# Side-chain choices in a nanobody against acylphosphatase

The target is an acylphosphatase from an unclassified Candidatus Cloacimonadota bacterium.

Target sequence: MHSWKIIARGRVQGVGFRHYAQTCARRCGITGYVRNLYDGSVLIEATGDQESLNRFCELLRNANRFIDVRELEIIEQDKTVMYNDFQIL

Starting nanobody, numbered sequentially along the chain: EVQLVESGGGLVQPGGSLRLSCAASGFIIRFLTMSWVRQAPGKGLEWIGRIGAKGETDYNPSLKSLVTISRDNSKNTLYLQMNSLRAEDTATYYCARHDYRTGGLDFWGQGTTVTVSS

Here is the predicted structure of the unmutated complex.
Amino acid sequence: MHSWKIIARGRVQGVGFRHYAQTCARRCGITGYVRNLYDGSVLIEATGDQESLNRFCELLRNANRFIDVRELEIIEQDKTVMYNDFQIL
Amino acid sequence: EVQLVESGGGLVQPGGSLRLSCAASGFIIRFLTMSWVRQAPGKGLEWIGRIGAKGETDYNPSLKSLVTISRDNSKNTLYLQMNSLRAEDTATYYCARHDYRTGGLDFWGQGTTVTVSS
């Protein structure tokens, strides 16, 4: 189990991205949360096994025509944080 | 902690080839734009090229025929392949991460030195 801090940049606010991220997380067995940042990016904190986290990020990058994820910045966390579900905040 | 560590430099003869590595730790390079730059002794920085989040590459036109940038996502490592090396390619070579907001280079490693000499 790993925890990743993910910052998504591009056209990611106001286009349904947080709900898309929640759907993807549930499909992949990822727990955590997603919230908007004031600079127009989106923060995700995600916990899962490495294979599931990789799949989750690929789905985030290949969203629909309204969402344009141009960059995902991924920072591996030193400690694993456990969550019960994946929430939109 | 986040780090970029370049390696693979050394002494090479003119006409030779060399592959440099840049190992990233603490962050994942797969979805980022990364660049190689170099600095010859007593000279300014020279941009070599970049590889984008989806694998697209863009090179300094003066170096395009001599270099190839690639990435191995399973090793979290960036590579620079250099061919037909000349004395003027003697430099310290750095890999660097782009800041999405400014487009500039905001984080880079300590460098690895390549010397091209007979």

All structures and binding effects described here are predicted by computation, not measured in a laboratory.

## CDR3 and CDR2 along the target's strand

The first mutant carries Arg97Asn in the binder's CDR3, where the arginine forms a salt bridge with target Glu73. The edit is predicted to be damaging, and the starting design stays. No reliable binding pose emerges, but a short, neutral asparagine probably cannot replace the charge pairing.

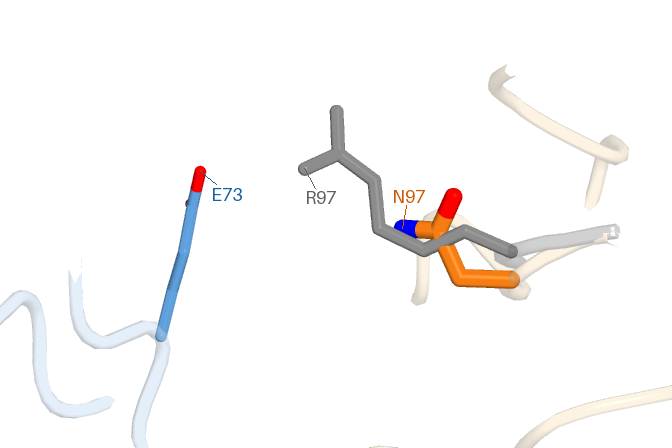
Arg97Asn near target Glu73, overlaid on the earlier design's pose, with the old side chain gray, the new one orange and target residues blue. These views use one predicted model apiece and draw its polar contacts as dashes; only those that persist from model to model count as bonds in the text.

Ala53Ser changes a CDR2 residue whose backbone hydrogen-bonds to target Arg61. It is predicted to be tolerated, with no clear gain, so alanine stays. Serine keeps that bond and adds one to the backbone of target Arg70. A new hydrogen bond often only replaces one made with water, which may be the case here.

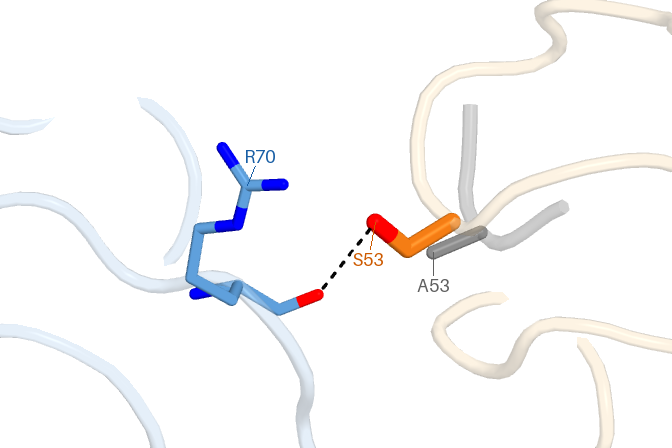
Ala53Ser beside target Arg70.

## CDR1 between helix and strand

Phe31Lys/Ala53Gln pairs another edit at that CDR2 position with one in CDR1. Binder Phe31 lies against Cys57, Glu58 and Arg61 in a target helix, and Leu72 and Ile74 in a target strand. This mutant is expected to be a weaker binder and is set aside. Its placement is uncertain. Trading a broad ring for a flexible, charged chain is a plausible cause, though the two edits cannot be separated.

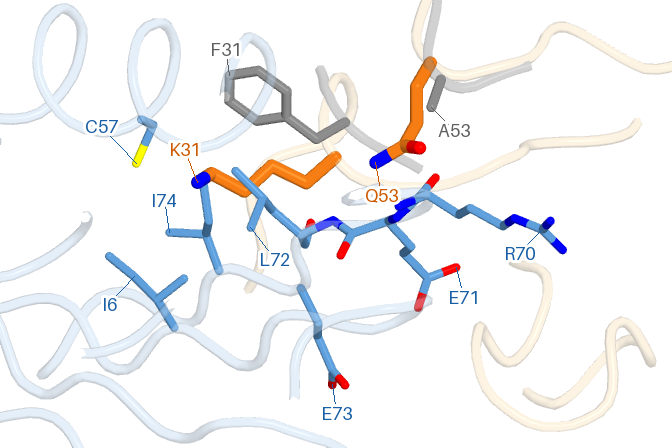
Phe31Lys/Ala53Gln overlaid on the earlier pose, near target Ile6, Cys57 and Arg70 through Ile74.

Phe27Ile replaces a CDR1 ring that only grazes target Ile74, Ile75 and Glu76. The modelled interaction gets stronger, and this mutant becomes the best design so far. Binder Ile27 now rests on target Ile75, as does Val2 of the binder's framework, while binder Gly26 gains a backbone hydrogen bond to target Glu76. The compact, branched side chain seems to let this end of the loop settle against the strand.

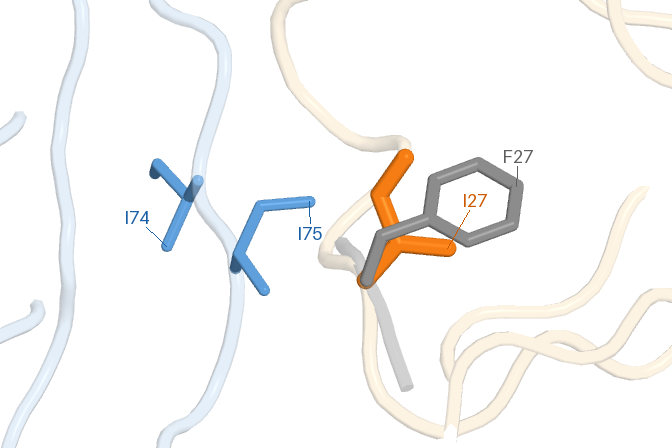
Phe27Ile next to target Ile74 and Ile75.

Phe31Glu puts an acid in place of the binder ring that spans target Cys57, Glu58, Arg61, Leu72 and Ile74. The calculation strongly disfavors it, and phenylalanine stays. There is no dependable pose to inspect. The likely problem is a charge that must shed water beside hydrophobic residues while also approaching the negative target Glu58.

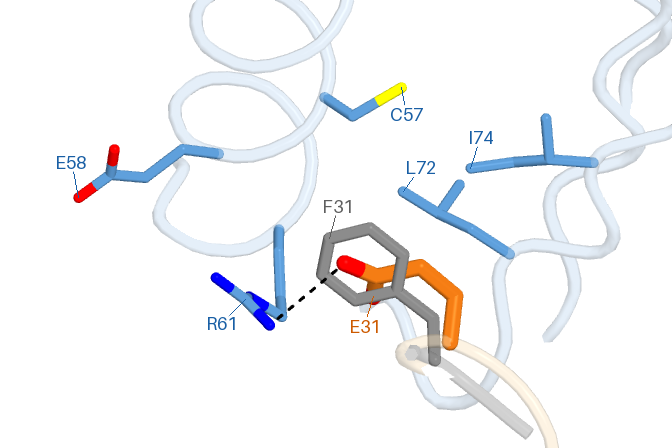
Phe31Glu among target Cys57, Glu58, Arg61, Leu72 and Ile74.

## CDR2 at the end of the helix

Lys54Arg changes a binder lysine that makes only marginal contact with target Arg61. The edit is predicted to be highly advantageous and is carried forward. Arginine lies along target Arg61 and hydrogen-bonds to target Asn62 and to the backbones of target Arg61 and Val69. Binder Phe31 also gains a main-chain hydrogen bond with target Leu72.

Both side chains are positive, so the gain probably comes from arginine's flat guanidinium group, which reaches farther and can bridge several acceptors. That apparently outweighs having binder Arg54 and Arg30 near the like charge of target Arg61.

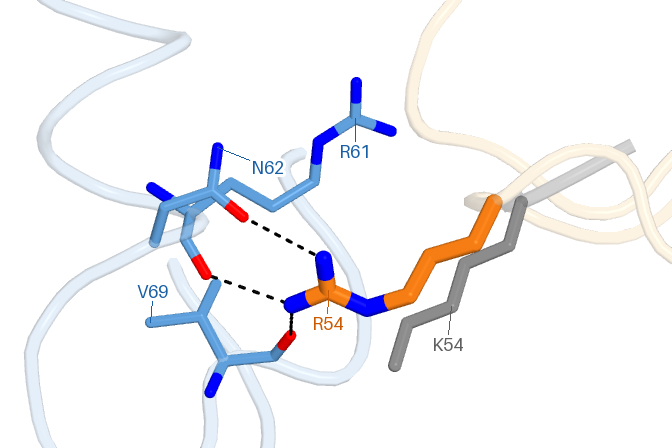
Lys54Arg with target Arg61, Asn62 and Val69.

## Around target Glu71 and Glu73

Arg97Thr replaces the binder arginine paired with target Glu73. The modelled interaction gets weaker, so arginine is retained. Threonine finds no lasting contact with the target. Binder Leu32 also parts from target Glu71, and binder Tyr100 from target Arg70 and Glu71. Taken with the asparagine mutant, this suggests that the position needs length and positive charge, and that its salt bridge helps hold neighboring contacts in place.

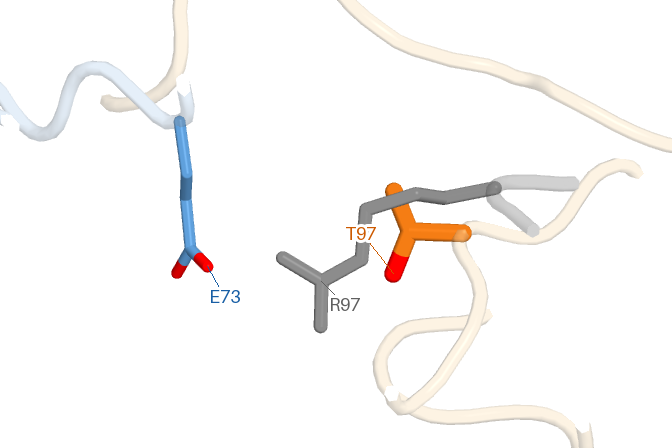
Arg97Thr opposite target Glu73.

Leu32Gln alters a CDR1 leucine that sits against target Glu71 and Glu73. The mutant is expected to be a much weaker binder and is dropped. Glutamine still touches target Glu73, and binder Thr33 gains hydrogen bonds to target Glu71, but binder Ile27 loses its hold on target Ile75. Glutamates have nonpolar stems beneath their charged tips, and leucine may cover these better than a polar amide does.

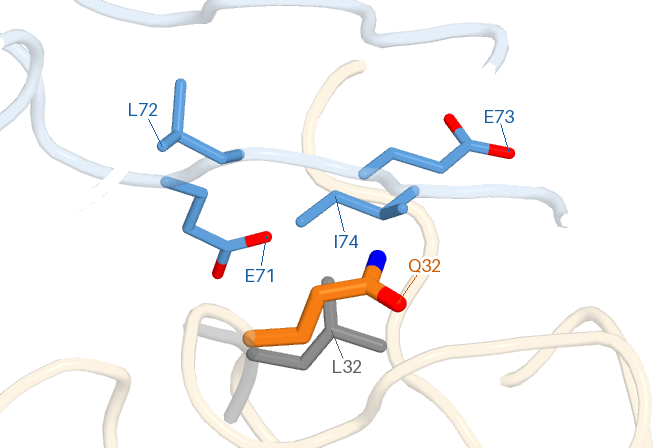
Leu32Gln along target Glu71, Leu72, Glu73 and Ile74.

Tyr100Ile exchanges a CDR3 ring that leans on target Arg9, Arg70 and Glu71. It is predicted to be severely damaging, and tyrosine stays. Isoleucine still meets target Arg70 and Glu71 but no longer reaches Arg9, and binder Leu32 loses contact with target Glu71. Aromatic faces pair well with arginine, so both the reach and the flatness of the ring probably matter.

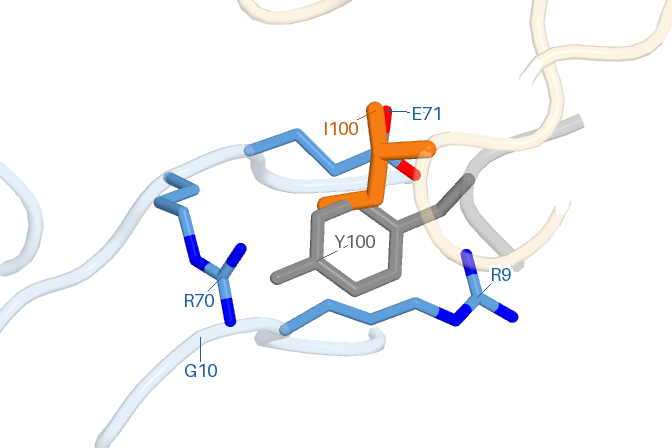
Tyr100Ile near target Arg9, Gly10, Arg70 and Glu71.

## The contacts with target Glu76 and Asp39

Gly26Ala/Arg101Phe edits two binder loops at once. Gly26 bonds through its backbone to target Glu76, while Arg101 touches target Asp39 and forms a salt bridge with it. The pair is favored by the calculation, and both edits join the best design so far.

Binder Ala26 keeps the main-chain pairing with target Glu76 but loses glycine's other bond to it. Binder Phe101 gives up the salt bridge and lies against target Arg9 and Asp39. At target Glu71, binder Thr33 gains hydrogen bonds as binder Leu32 loses contact. Alanine may stiffen the loop, and a ring may suit target Arg9 better than another positive charge, but neither edit can be credited alone.

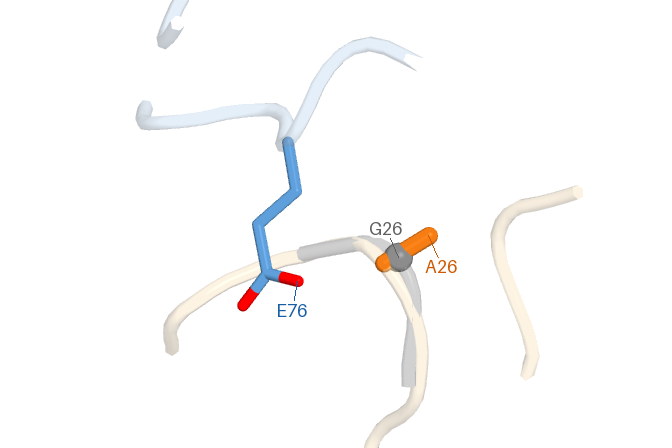
Gly26Ala beside target Glu76.

## CDR2 and CDR1 against helix and strand

Arg54Lys restores lysine where the binder's arginine engages target Arg61, Asn62 and Val69. The reversal is predicted to be damaging and is not kept. Lysine again only brushes target Arg61, and binder Thr33 loses a hydrogen bond to target Glu71. This supports the reading that arginine's shape and hydrogen bonding supply something that charge alone does not.

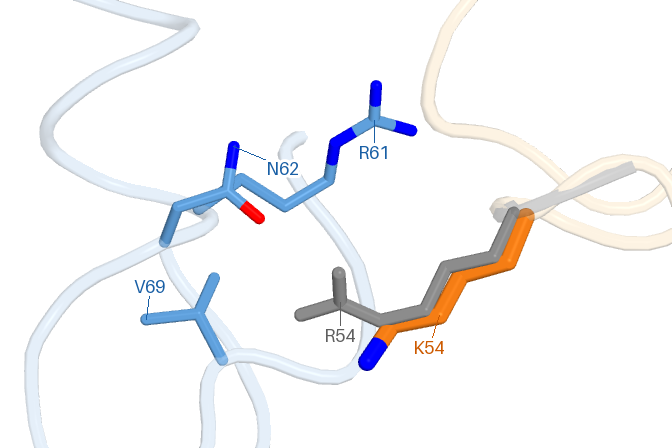
Arg54Lys with target Arg61, Asn62 and Val69.

Leu32Ser shortens the binder leucine, which at this stage rests on target Glu73. The modelled interaction gets much weaker, so leucine remains. Serine scarcely reaches target Glu71 and Leu72. Binder Ile27 separates from target Ile75, binder Ile28 from target Glu76, and binder Arg97 loses its salt bridge. Since both polar replacements disturb contacts elsewhere, leucine probably helps brace the loops as well as touching the target.

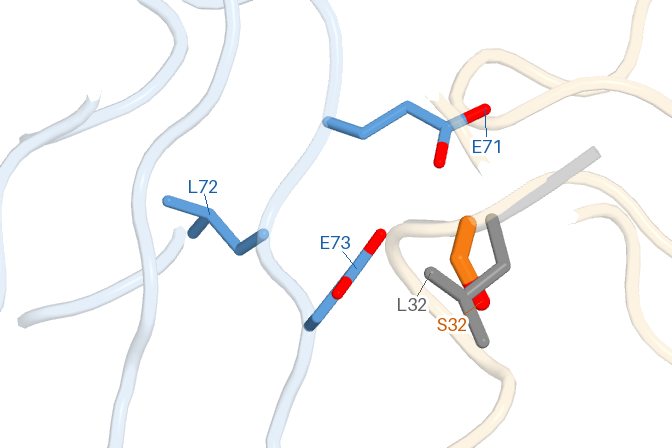
Leu32Ser facing target Glu71, Leu72 and Glu73.

Ala26Ile/Ile28Phe enlarges two CDR1 residues. Binder Ala26 pairs with the backbone of target Glu76. Binder Ile28 pairs with the backbone of target Ile74 and nestles against target Trp4, Ile74 and Glu76. The mutant is strongly disfavored by the calculation and is discarded. It cannot be placed on the target with confidence. Extra bulk may disrupt the close backbone pairing, though this mutant alone does not show which edit is responsible.

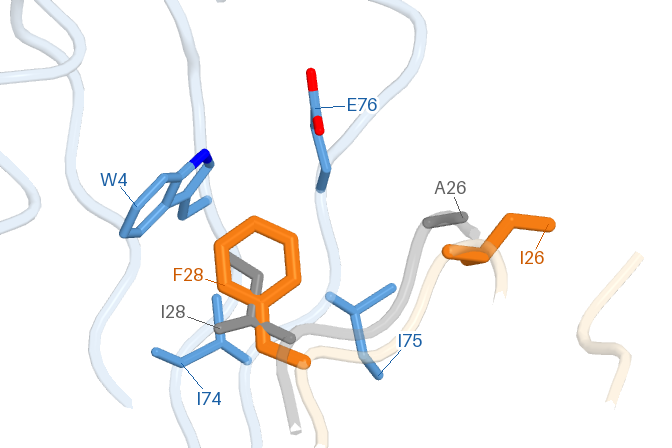
Ala26Ile/Ile28Phe near target Trp4, Ile74, Ile75 and Glu76.

## CDR3 beside target Arg9

Tyr100Phe removes the hydroxyl from the binder ring that contacts target Arg9, Arg70 and Glu71. Predicted binding is essentially unchanged, and the best design so far keeps tyrosine. Phenylalanine touches the same residues, while target Glu71 trades its hydrogen bonds with binder Thr33 for contact with binder Leu32. Set beside the isoleucine mutant, this suggests that the ring matters and the hydroxyl is dispensable.

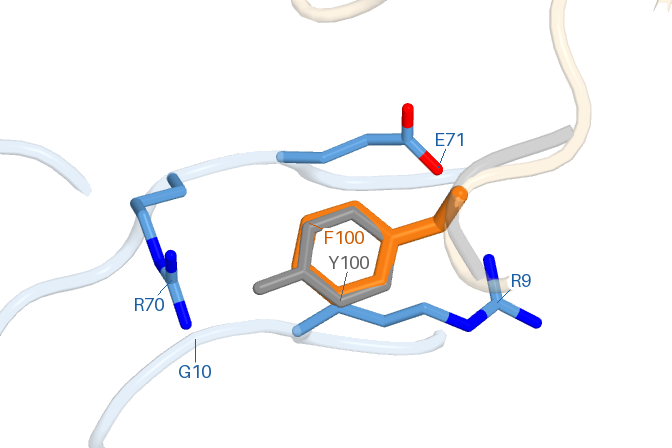
Tyr100Phe with target Arg9, Gly10, Arg70 and Glu71.

Arg54Lys/Tyr100Val replaces that same ring together with the binder arginine that bonds to target Arg61, Asn62 and Val69. A much weaker binder is expected, and neither edit is kept. No trustworthy pose results. Arg54Lys alone carries a smaller predicted penalty, so valine appears to add harm, probably because it is too short to stand in for the ring.

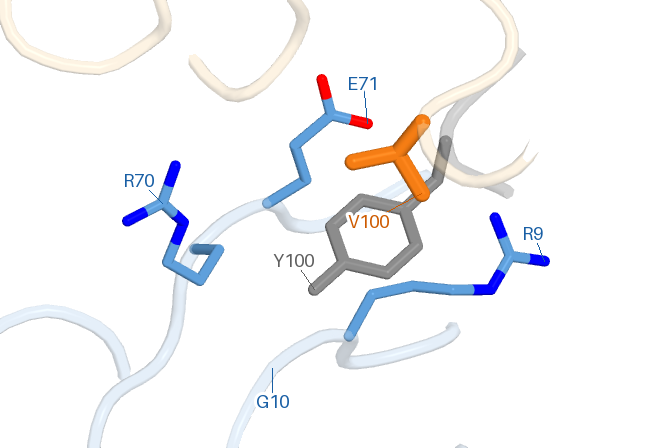
Tyr100Val overlaid on the earlier pose, near target Arg9, Gly10, Arg70 and Glu71.

## CDR1 around target Ile74

Phe31Tyr adds a hydroxyl to the binder ring lying across target Cys57, Glu58, Arg61, Leu72 and Ile74. The edit is predicted to be advantageous and enters the best design so far. Tyrosine preserves the packing with target Cys57, Arg61, Leu72 and Ile74, and the main-chain bond to Leu72. It also hydrogen-bonds to both the side chain and the backbone of target Glu58. The likely benefit is a polar tip that finds partners while the ring stays in place.

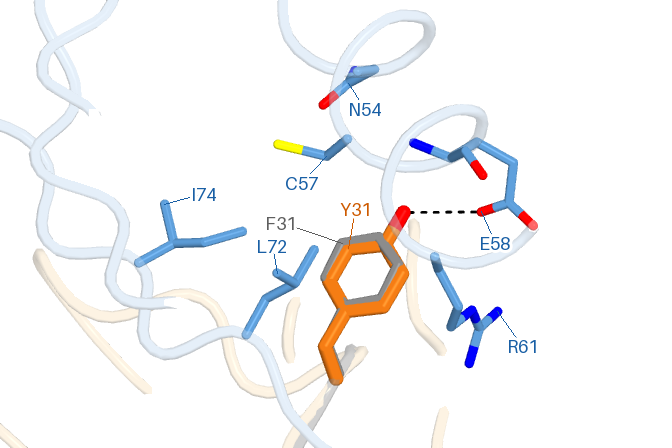
Phe31Tyr among target Asn54, Cys57, Glu58, Arg61, Leu72 and Ile74.

Ile28Phe, now on its own, changes the binder residue that touches target Trp4 and Ile74 and pairs with the latter's backbone. The modelled interaction gets far weaker, so isoleucine stays. Phenylalanine keeps those contacts and also reaches target Glu76, yet binder Val2 and Ile27 both come away from target Ile75. The ring may pry its neighbors off the strand, and this edit could be enough to explain the Ala26Ile/Ile28Phe outcome.

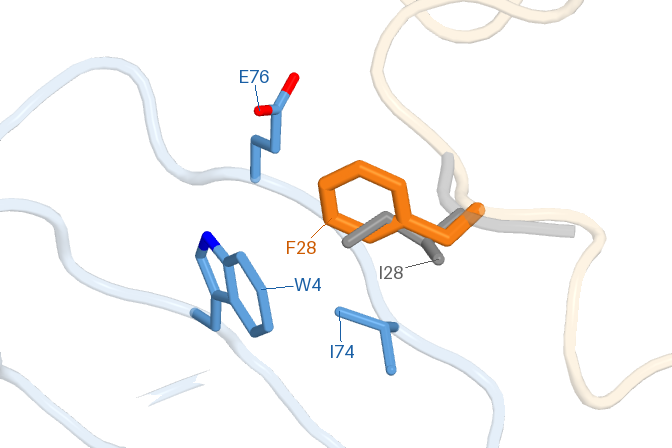
Ile28Phe beside target Trp4, Ile74 and Glu76.

Ile28Met/Tyr31Met puts flexible chains in place of the binder's isoleucine at target Trp4 and Ile74 and its tyrosine between helix and strand. The calculation disfavors this mutant by a wide margin, and it is set aside. Binder Met28 keeps isoleucine's contacts and adds target Glu76, but binder Met31 retains only target Arg61 and Leu72. Binder Val2 leaves target Ile75, and binder Arg30 swaps its salt bridge with target Glu58 for a hydrogen bond to target Asn54. Reduced coverage of the helix is a plausible cause, although either edit may contribute.

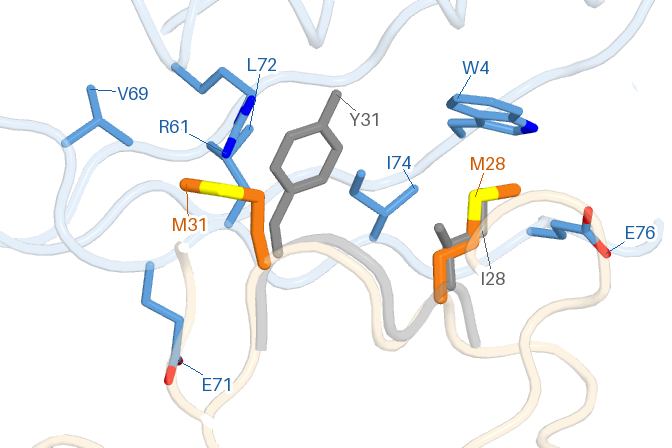
Ile28Met/Tyr31Met with target Trp4, Arg61, Val69, Glu71, Leu72, Ile74 and Glu76.

## The whole interface

The best design overall carries Gly26Ala/Phe27Ile/Phe31Tyr/Lys54Arg/Arg101Phe. Its interface is modelled with confidence, and it is expected to be a much stronger binder than the starting nanobody.

Final sequence: EVQLVESGGGLVQPGGSLRLSCAASAIIIRYLTMSWVRQAPGKGLEWIGRIGARGETDYNPSLKSLVTISRDNSKNTLYLQMNSLRAEDTATYYCARHDYFTGGLDFWGQGTTVTVSS

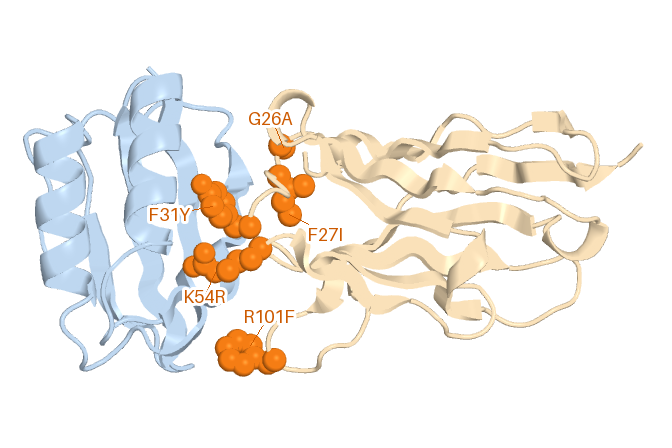
The final complex, with the target pale blue, the binder pale orange and the side chains that differ from the start as orange spheres.

The predictions favor a binder whose CDR1 backbone pairs, at positions 26, 28 and 31, with the target strand running from Leu72 to Glu76. Along it they prefer isoleucine at binder positions 27 and 28 and a hydrophobic leucine at 32. Binder position 31 calls for an aromatic ring between helix and strand, best of all a tyrosine that can bond to target Glu58.

In the other loops, the calculation favors arginine at binder position 54, for hydrogen bonds around target Arg61 and Asn62, and at 97, for the salt bridge with target Glu73. Binder position 100 needs a ring against target Arg9, with tyrosine and phenylalanine about equal. Binder Ala26 and Phe101 are supported only as a pair, and position 53 accepts alanine or serine.

The predictions argue against a charged residue at binder position 31, a polar one at 32, a bulky ring at 27 or 28, lysine at 54, a short neutral residue at 97 and a branched aliphatic one at 100. An added contact is no guarantee of stronger predicted binding, especially when the binder loses its packing against target Ile75 in exchange.